The target is a Cro/Cl family transcriptional regulator from Pseudomonadota, possibly only one domain of it, and the binder is a nanobody.

Target sequence: MSNVNQVIDKAVSIVGSKSALANKLNITKQAVHNWYLASKVPAERCLEIEELTNGAVTCEQLRPDLNWSILRSTSDA
Starting binder: QVQLQESGGGLVQAGGSLRLSCAASGSISSDVMWTWYRQAPGKQREWVATMGYNGGLHYASSVEGRFTLSRDNAKNTVYLQMNSLKPEDTAVYYCNLDQDRRKYWGQGTQVTVSS

Predicted starting complex, target first:
């Protein structure tokens, strides 16, 4: 659980700030803060964060409880 | 319009070093993110290192401690210093630049590390 907040911190650091991350995702800073409180990022935001960070932060890191293999289809075929 | 050119690849023996360069031309803002990826034959493209928008440096665990990012703002160029190279570092290395929600890619430079 606390590992997810460290992953969010990495995304925040790469993008510049919590405000910058919220702006790039077109969400509120409070929504980002709520991810910290819950230690959980919504599944639909994981892809956007991976794209915003050029893969430095991955969906698997943000939500290790979910199966992301369909996004990686060429590597396992 | 931005164009990227990677250089500095080559053949090197394990334990050796290479320095890759990524030179950008065109309209480059001061607020950009630079990323290196690599792709070995038959494998997915792998994130290697990122210089974030505020200049923070981030590395994949497989290269941390061996690879170092740096930049020369006067030349609009970033460098990837690769030390203690291993055969598993063999790949085509790609540079990426993000500005204004747009991504720009170079054509890649081959790095081959022999055992």
């Amino acid at each position: 659980m606390s590992n997810v907040n460290q992953v969010i911190d990495k995304a925040v650091s790469i993008v510049g700030s919590k405000s910058a991350l919220a702006n790039k995702l077109n969400i509120t800073k409070q929504a980002v803060h709520n991810w910290y409180l819950a230690s959980k990022v919504p599944a639909e935001r994981c892809l956007e964060i991976e794209e915003l960070t050029n893969g430095a932060v991955t969906c698997e890191q943000l939500r290790p409880d979910l199966n992301w293999s369909i996004l990686r289809s060429t590597s396992d075929a | 319009q931005v164009q990227l050119q990677e250089s500095g690849g080559g053949l090197v023996q394990a334990g050796g070093s290479l320095r890759l360069s990524c030179a950008a031309s065109g309209s480059i803002s001061s607020d950009v993110m630079w990323t290196w990826y690599r792709q070995a034959p038959g494998k997915q493209r792998e994130w290697v290192a990122t210089m974030g928008y505020n200049g923070g440096l981030h590395y994949a665990s497989s290269v941390e401690g061996r690879f170092t990012l740096s930049r020369d703002n006067a030349k609009n160029t970033v460098y990837l210093q690769m030390n203690s190279l291993k055969p598993e570092d063999t790949a085509v290395y790609y540079c990426n630049l993000d500005q204004d929600r747009r991504k720009y890619w170079g054509q890649g430079t081959q790095v081959t590390v022999s055992s």

Every structure and every effect on binding below was computed by scoring interfaces from a structure prediction model; nothing was measured. Numbering runs sequentially along each chain as shown.

Round 1: think of G52A/Y53E/D98F as a predicted downgrade to binding, so the starting design stayed the reference. G52 and Y53 sit in CDR2, D98 in CDR3. A52 packed on the target's I14, where G52 had only grazed it. Y53 had shared a backbone-to-backbone H-bond with I14 and packed on V15 and K24; E53 swapped these for a salt bridge with K24. F98 packed on the target's L52 and N54, replacing D98's H-bond to N54. Elsewhere, H58 lost its H-bond to S13 and K103 its H-bond to the backbone of E51. Those losses may have outweighed the new contacts, but the three substitutions can't be separated.

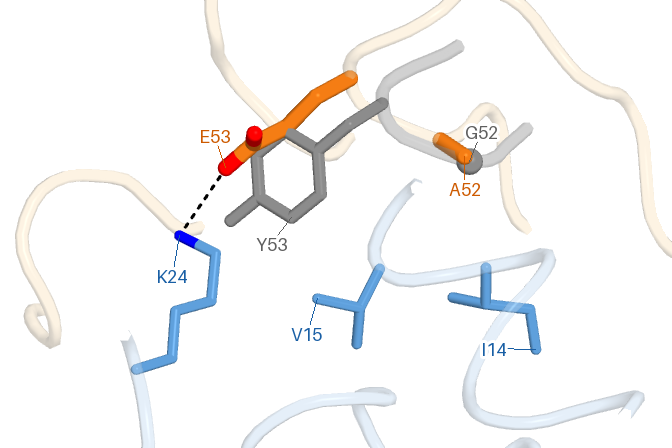
Close-up of G52A and Y53E, with the old side chains in gray, the new ones in orange and the target's I14, V15 and K24 in blue. Throughout, dashed lines are the polar contacts of just the one model drawn; the description keeps to bonds found in a majority of the models.

Round 2: binding to the target after G52Y was reduced by a wide margin, tentatively, in the model's prediction. This CDR2 glycine has no side chain and only brushed I14. With tyrosine there, the model could not place the binder with confidence, so there are no new contacts to read. The likely problem is bulk, since a large ring had to fit where there had been almost nothing. The reference was unchanged.

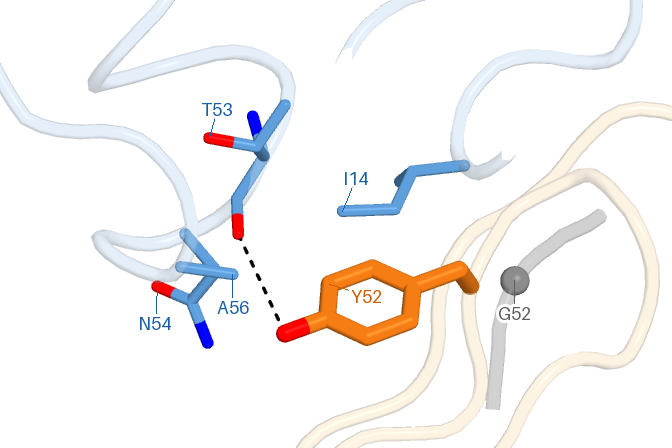
Close-up of G52Y beside the target's I14, T53, N54 and A56.

Round 3: the G52Q/K103M variant's predicted affinity probably sank far below the reference, which stayed in place. Q52 put a longer polar chain at the same CDR2 spot. In CDR3, K103 had made H-bonds to the backbone of the target's E51 and to N54, and methionine's uncharged side chain is poorly suited to replacing those. No trustworthy pose came back, so the blame can't be divided.

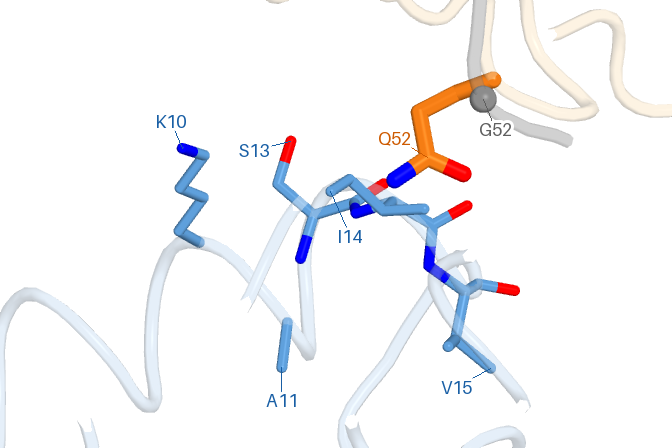
Close-up of G52Q, laid onto the earlier design's pose, near the target's K10, A11, S13, I14 and V15.

Round 4: logged G52L/Y53F/N96E, with predicted affinity for the target much worsened. The reference held. L52 added greasy bulk at the glycine position, F53 kept the ring but dropped the tyrosine hydroxyl, and E96 put a negative charge where CDR3's N96 had H-bonded to the target's N54. The binding pose was too uncertain to show which change mattered, though added bulk at 52 is a plausible contributor.

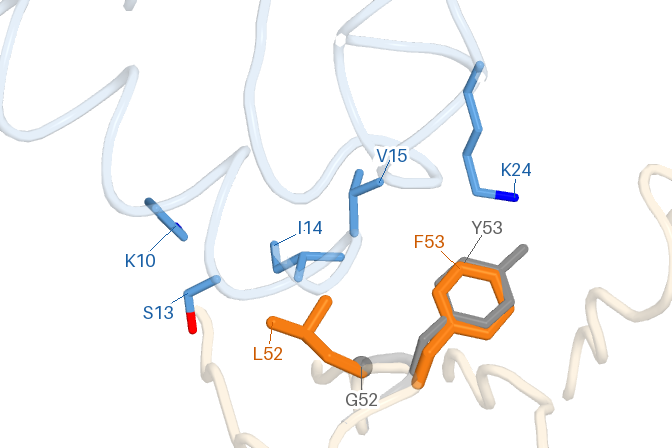
Close-up of G52L and Y53F, laid onto the earlier design's pose, near the target's K10, S13, I14, V15 and K24.

Round 5: for this binder, Y53E/R101G was predicted to hinder binding severely, and the reference stayed. Y53E had already appeared in round 1, where it paired with K24. This time the model settled on no reliable arrangement, so that salt bridge can't be assumed. Glutamate lacks the aromatic surface Y53 used against V15 and K24, which may be part of the cost. R101, in CDR3, had only grazed N23 and K24 before becoming glycine.

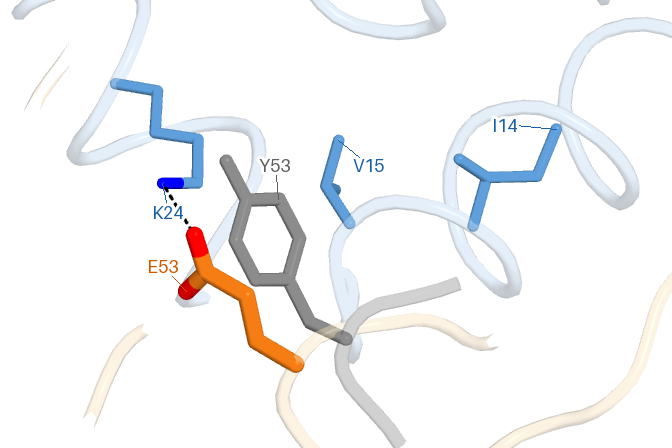
Close-up of Y53E with the target's I14, V15 and K24.

Round 6: think of T50M/Y53L as a large downgrade to binding, as predicted; the reference didn't move. T50, in CDR2, had made only slight contact with I14, T53 and A56, and methionine made it longer and greasier. L53 kept some hydrophobic character but lost the aromatic ring, a possible reason for the drop. The placement was again unreliable, and the two effects remain tangled.

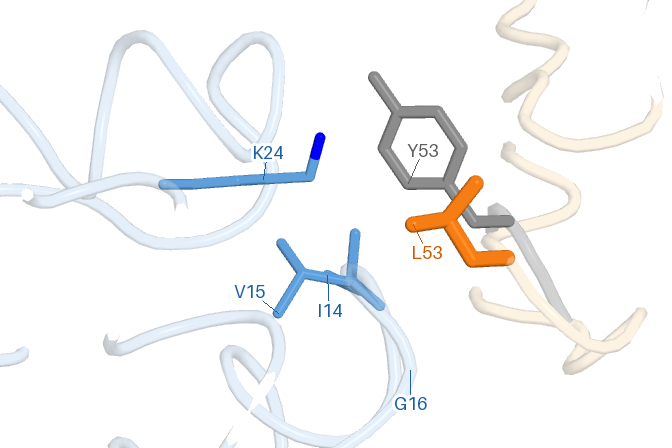
Close-up of Y53L with the target's I14, V15, G16 and K24.

Round 7: binding to the target after D98R/K103H was improved, tentatively, by the model's prediction, and this double variant became the reference. Both positions are in CDR3. D98 had offered one H-bond to the target's N54. R98 kept an H-bond there and added a salt bridge with E51, H-bonds to the backbone of E51 and L52, and packing on both. H103 gave up K103's H-bonds and made only light contact. Opposite charges meeting at E51 probably helped, though the substitutions arrived together.

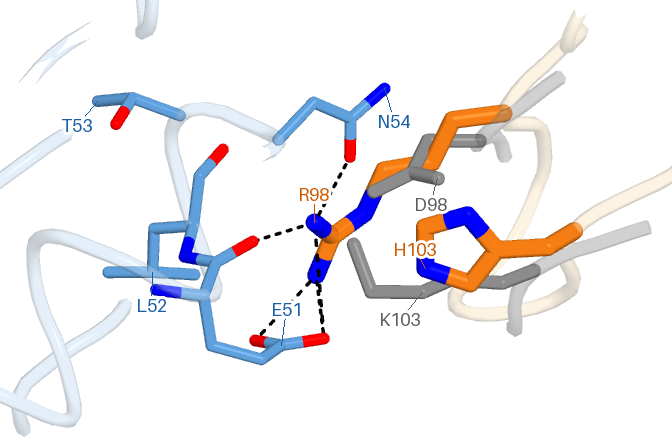
Close-up of D98R and K103H with the target's E51, L52, T53 and N54.

Round 8: the V32K/M33L variant's predicted affinity probably sank below the reference, which was retained. Both residues are in CDR1. V32 had no steady contact with the target, and neither did K32. L33 packed on T53 and N54 just as M33 had. Nearby, D31 gained a salt bridge with K24 and Y53 packed on K24, but H58 lost its packing on K10, and R98 lost its H-bonds to N54 and the backbone of L52. The weakened R98 network may explain the result; which substitution caused it is unclear.

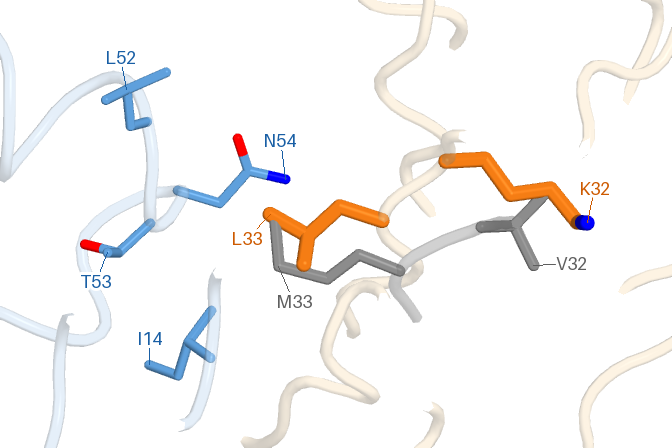
Close-up of V32K and M33L with the target's I14, L52, T53 and N54.

Round 9: logged H58M/R98Y, with predicted affinity for the target much worsened and the reference kept. H58, in CDR2, had packed on K10 and I14 and H-bonded to S13; methionine can pack but is a poor H-bonding partner. Y98 removed the positive charge facing E51. Either loss could matter, and without a dependable pose the contacts can't decide between them.

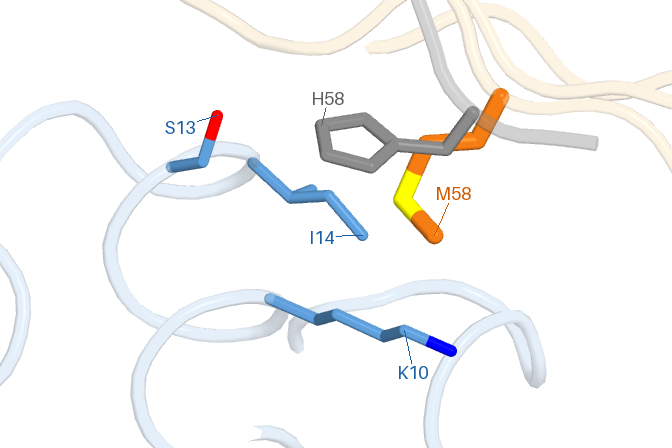
Close-up of H58M with the target's K10, S13 and I14.

Round 10: for this binder, R101N was predicted to help binding, and it was carried into the new reference. The contacts don't explain why. Neither R101 nor N101 in CDR3 held a steady contact with the target, and the only listed change was M33 losing its packing on T53. As a single substitution, it at least earns the credit for the predicted gain.

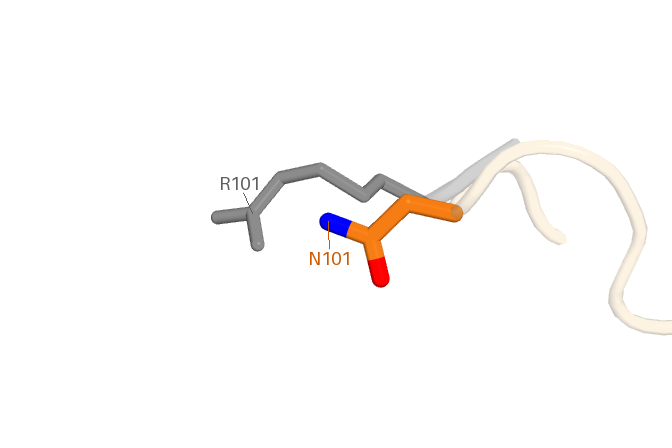
Close-up of R101N, which has no target residue close enough to be drawn.

Round 11: think of N54L/N96L/R98W as a large predicted downgrade to binding; the reference stayed. The binder's own N54, in CDR2, had packed on the target's G16 and H-bonded to its backbone. N96 had H-bonded to the target's N54, and R98 had held E51. All three polar or charged side chains became hydrophobic, probably forfeiting much of that bonding, but the model offered no firm pose to confirm it.

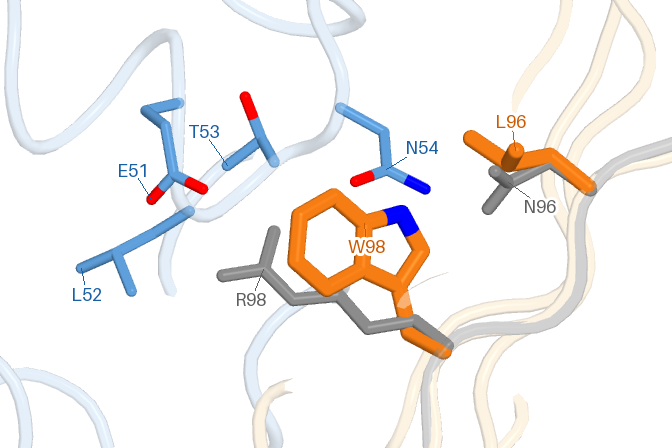
Close-up of N96L and R98W, laid onto the earlier design's pose, near the target's E51, L52, T53 and N54.

Round 12: binding to the target after G52S/Y53L/N96E was reduced sharply, tentatively, according to the prediction. The reference was untouched. S52 was a small addition at the glycine position, L53 again removed the aromatic ring, and E96 again replaced an amide with a negative charge. The lost ring is a reasonable suspect, but the interface was not confidently resolved and no substitution was isolated.

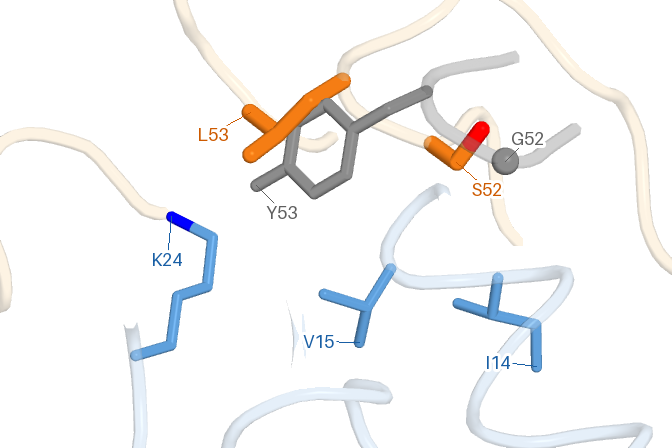
Close-up of G52S and Y53L with the target's I14, V15 and K24.

Round 13: the T50I/G56D/R102V variant's predicted affinity probably rose above the reference, and it took over that role. In CDR2, I50 packed on I14, which T50 had barely met, and D56 H-bonded to S13, which G56 had only grazed. In CDR3, position 102 had no steady contact before or after. Y53 regained packing on K24. There were costs around the target's N54: T35 lost packing, while Y37 and N96 each lost an H-bond. The new CDR2 contacts probably outweighed them, although the three changes were never split.

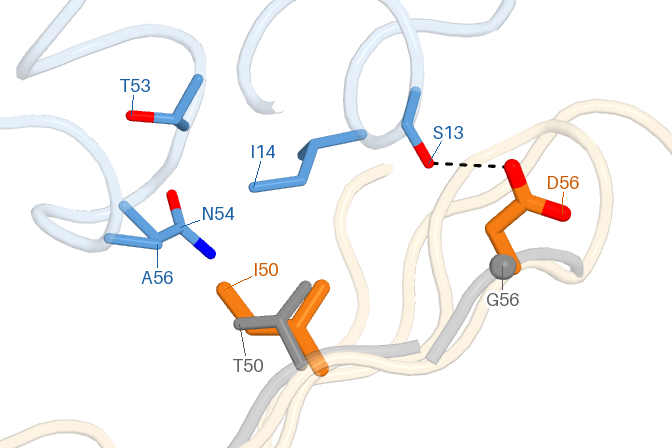
Close-up of T50I and G56D with the target's S13, I14, T53, N54 and A56.

Round 14: logged D56N/R98G, with predicted affinity for the target much worsened, so the reference stayed. N56 kept the H-bond to S13. G98 had no side chain to replace R98's salt bridge with E51, its H-bonds or its packing on L52, and M33 also lost its packing on I14. The missing arginine looks the likelier cause, though this pair doesn't prove it.

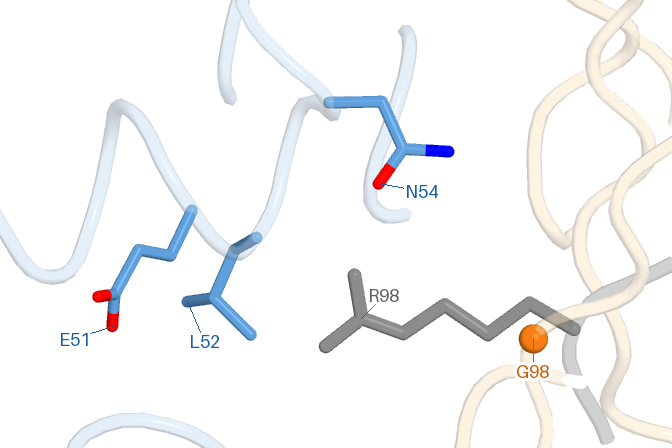
Close-up of R98G with the target's E51, L52 and N54.

Round 15: for this binder, M33Q was predicted to hinder binding badly, and the reference was kept. M33 had packed on I14, T53 and N54. Q33 instead H-bonded to N54 and the backbone of L52. Those bonds evidently didn't compensate in the model, probably because a polar side chain had replaced a hydrophobic one on a packing surface. This was a lone substitution, so the effect belongs to position 33.

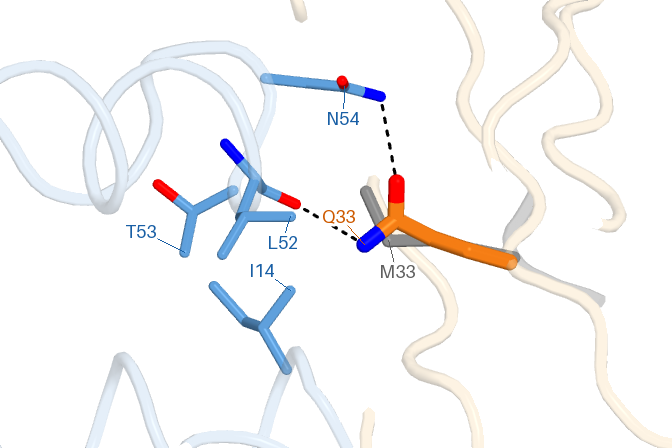
Close-up of M33Q with the target's I14, L52, T53 and N54.

Round 16: think of D56N/R98G/H103D as a large downgrade to binding, as modelled; the reference remained. N56 H-bonded to the backbone of S13, while G98 and D103 had no steady contact. The binder also shifted its pose, and I50 lost its packing on I14. Losing the positive charge near E51 fits the drop, as in round 14, but the shift blurs any finer reading.

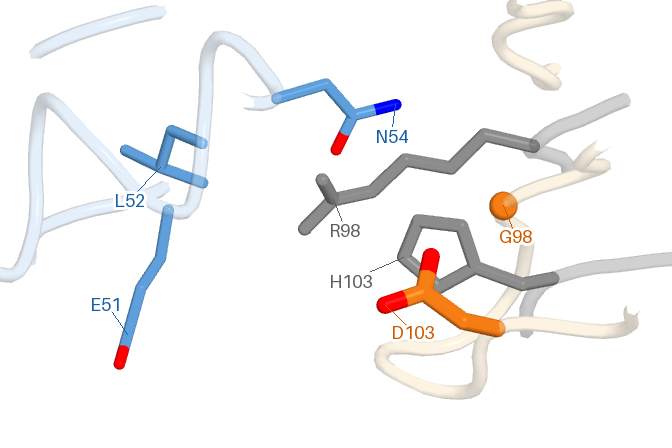
Close-up of R98G and H103D with the target's E51, L52 and N54.

Round 17: binding to the target after Y53R/R98E was reduced greatly, tentatively, in the prediction, leaving the reference in place. R53 brought a positive charge towards K24, and E98 a negative one towards E51. Like charges probably repelled at one or both places. No confident pose emerged to show which.

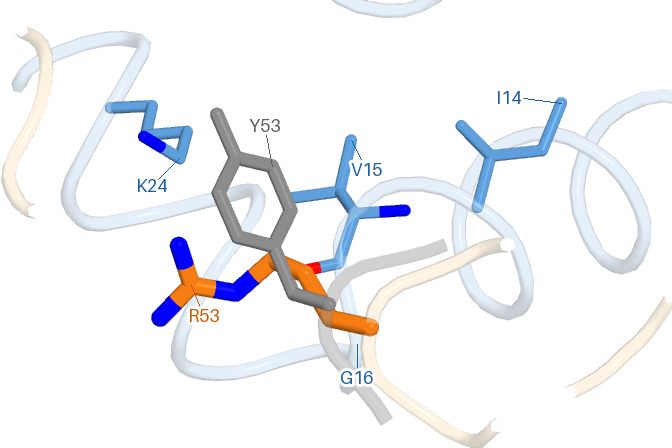
Close-up of Y53R with the target's I14, V15, G16 and K24.

Round 18: the D56K variant's predicted affinity probably sank below the reference, which was not replaced. K56 only skimmed S13, losing D56's H-bond, and both M33 and I50 lost their packing on I14. Lysine's longer, oppositely charged side chain was probably a poor stand-in for the compact aspartate. Nothing else was changed, so the drop can be pinned on position 56.

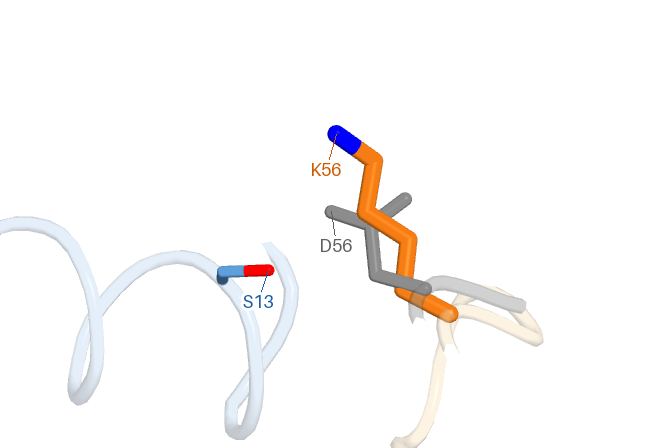
Close-up of D56K with the target's S13.

The best design overall was therefore the one from round 13, predicted to be far better than the start. It carries T50I, G56D, D98R, R101N, R102V and K103H.

Final binder: QVQLQESGGGLVQAGGSLRLSCAASGSISSDVMWTWYRQAPGKQREWVAIMGYNGDLHYASSVEGRFTLSRDNAKNTVYLQMNSLKPEDTAVYYCNLRQDNVHYWGQGTQVTVSS

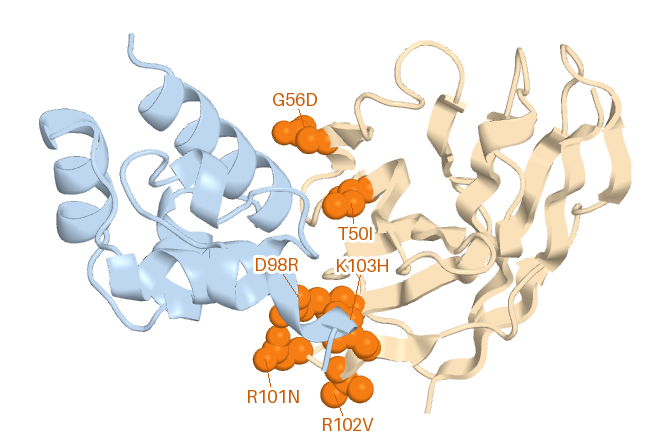
The whole final complex, with the target in pale blue, the binder in pale orange and the side chains that differ from the start as orange spheres.

What the predictions favor for this target is a hydrophobic and aromatic grip around I14, V15 and K24, joined to a positive charge at E51 and polar contacts with S13 and N54. At 98, arginine fits best: aspartate gave way to it, and tyrosine, tryptophan, glycine and glutamate all fell short, though always alongside other substitutions. At 53, keep tyrosine; phenylalanine, leucine, glutamate and arginine all appeared in losing combinations, never alone. Position 33 wants a hydrophobic side chain, with methionine the safest choice: glutamine failed by itself, and leucine lost only in company with V32K.

In CDR2, leave 52 as glycine. Tyrosine failed there alone, and even alanine and serine sat in losing sets. Isoleucine at 50 and aspartate at 56 are favored as a pair; lysine at 56 was worse on its own, while asparagine kept the S13 contact but was tested only with R98G. H58 and the binder's N54 are worth keeping for their polar contacts, though their replacements were never isolated. N96 is less certain, since its H-bond to the target's N54 disappeared in the best design. N101 helped for no visible reason, and the separate effects of H103 and V102 remain unknown. Above all, avoid bulk at 52, a polar swap at 33, and losing the positive charge that faces E51.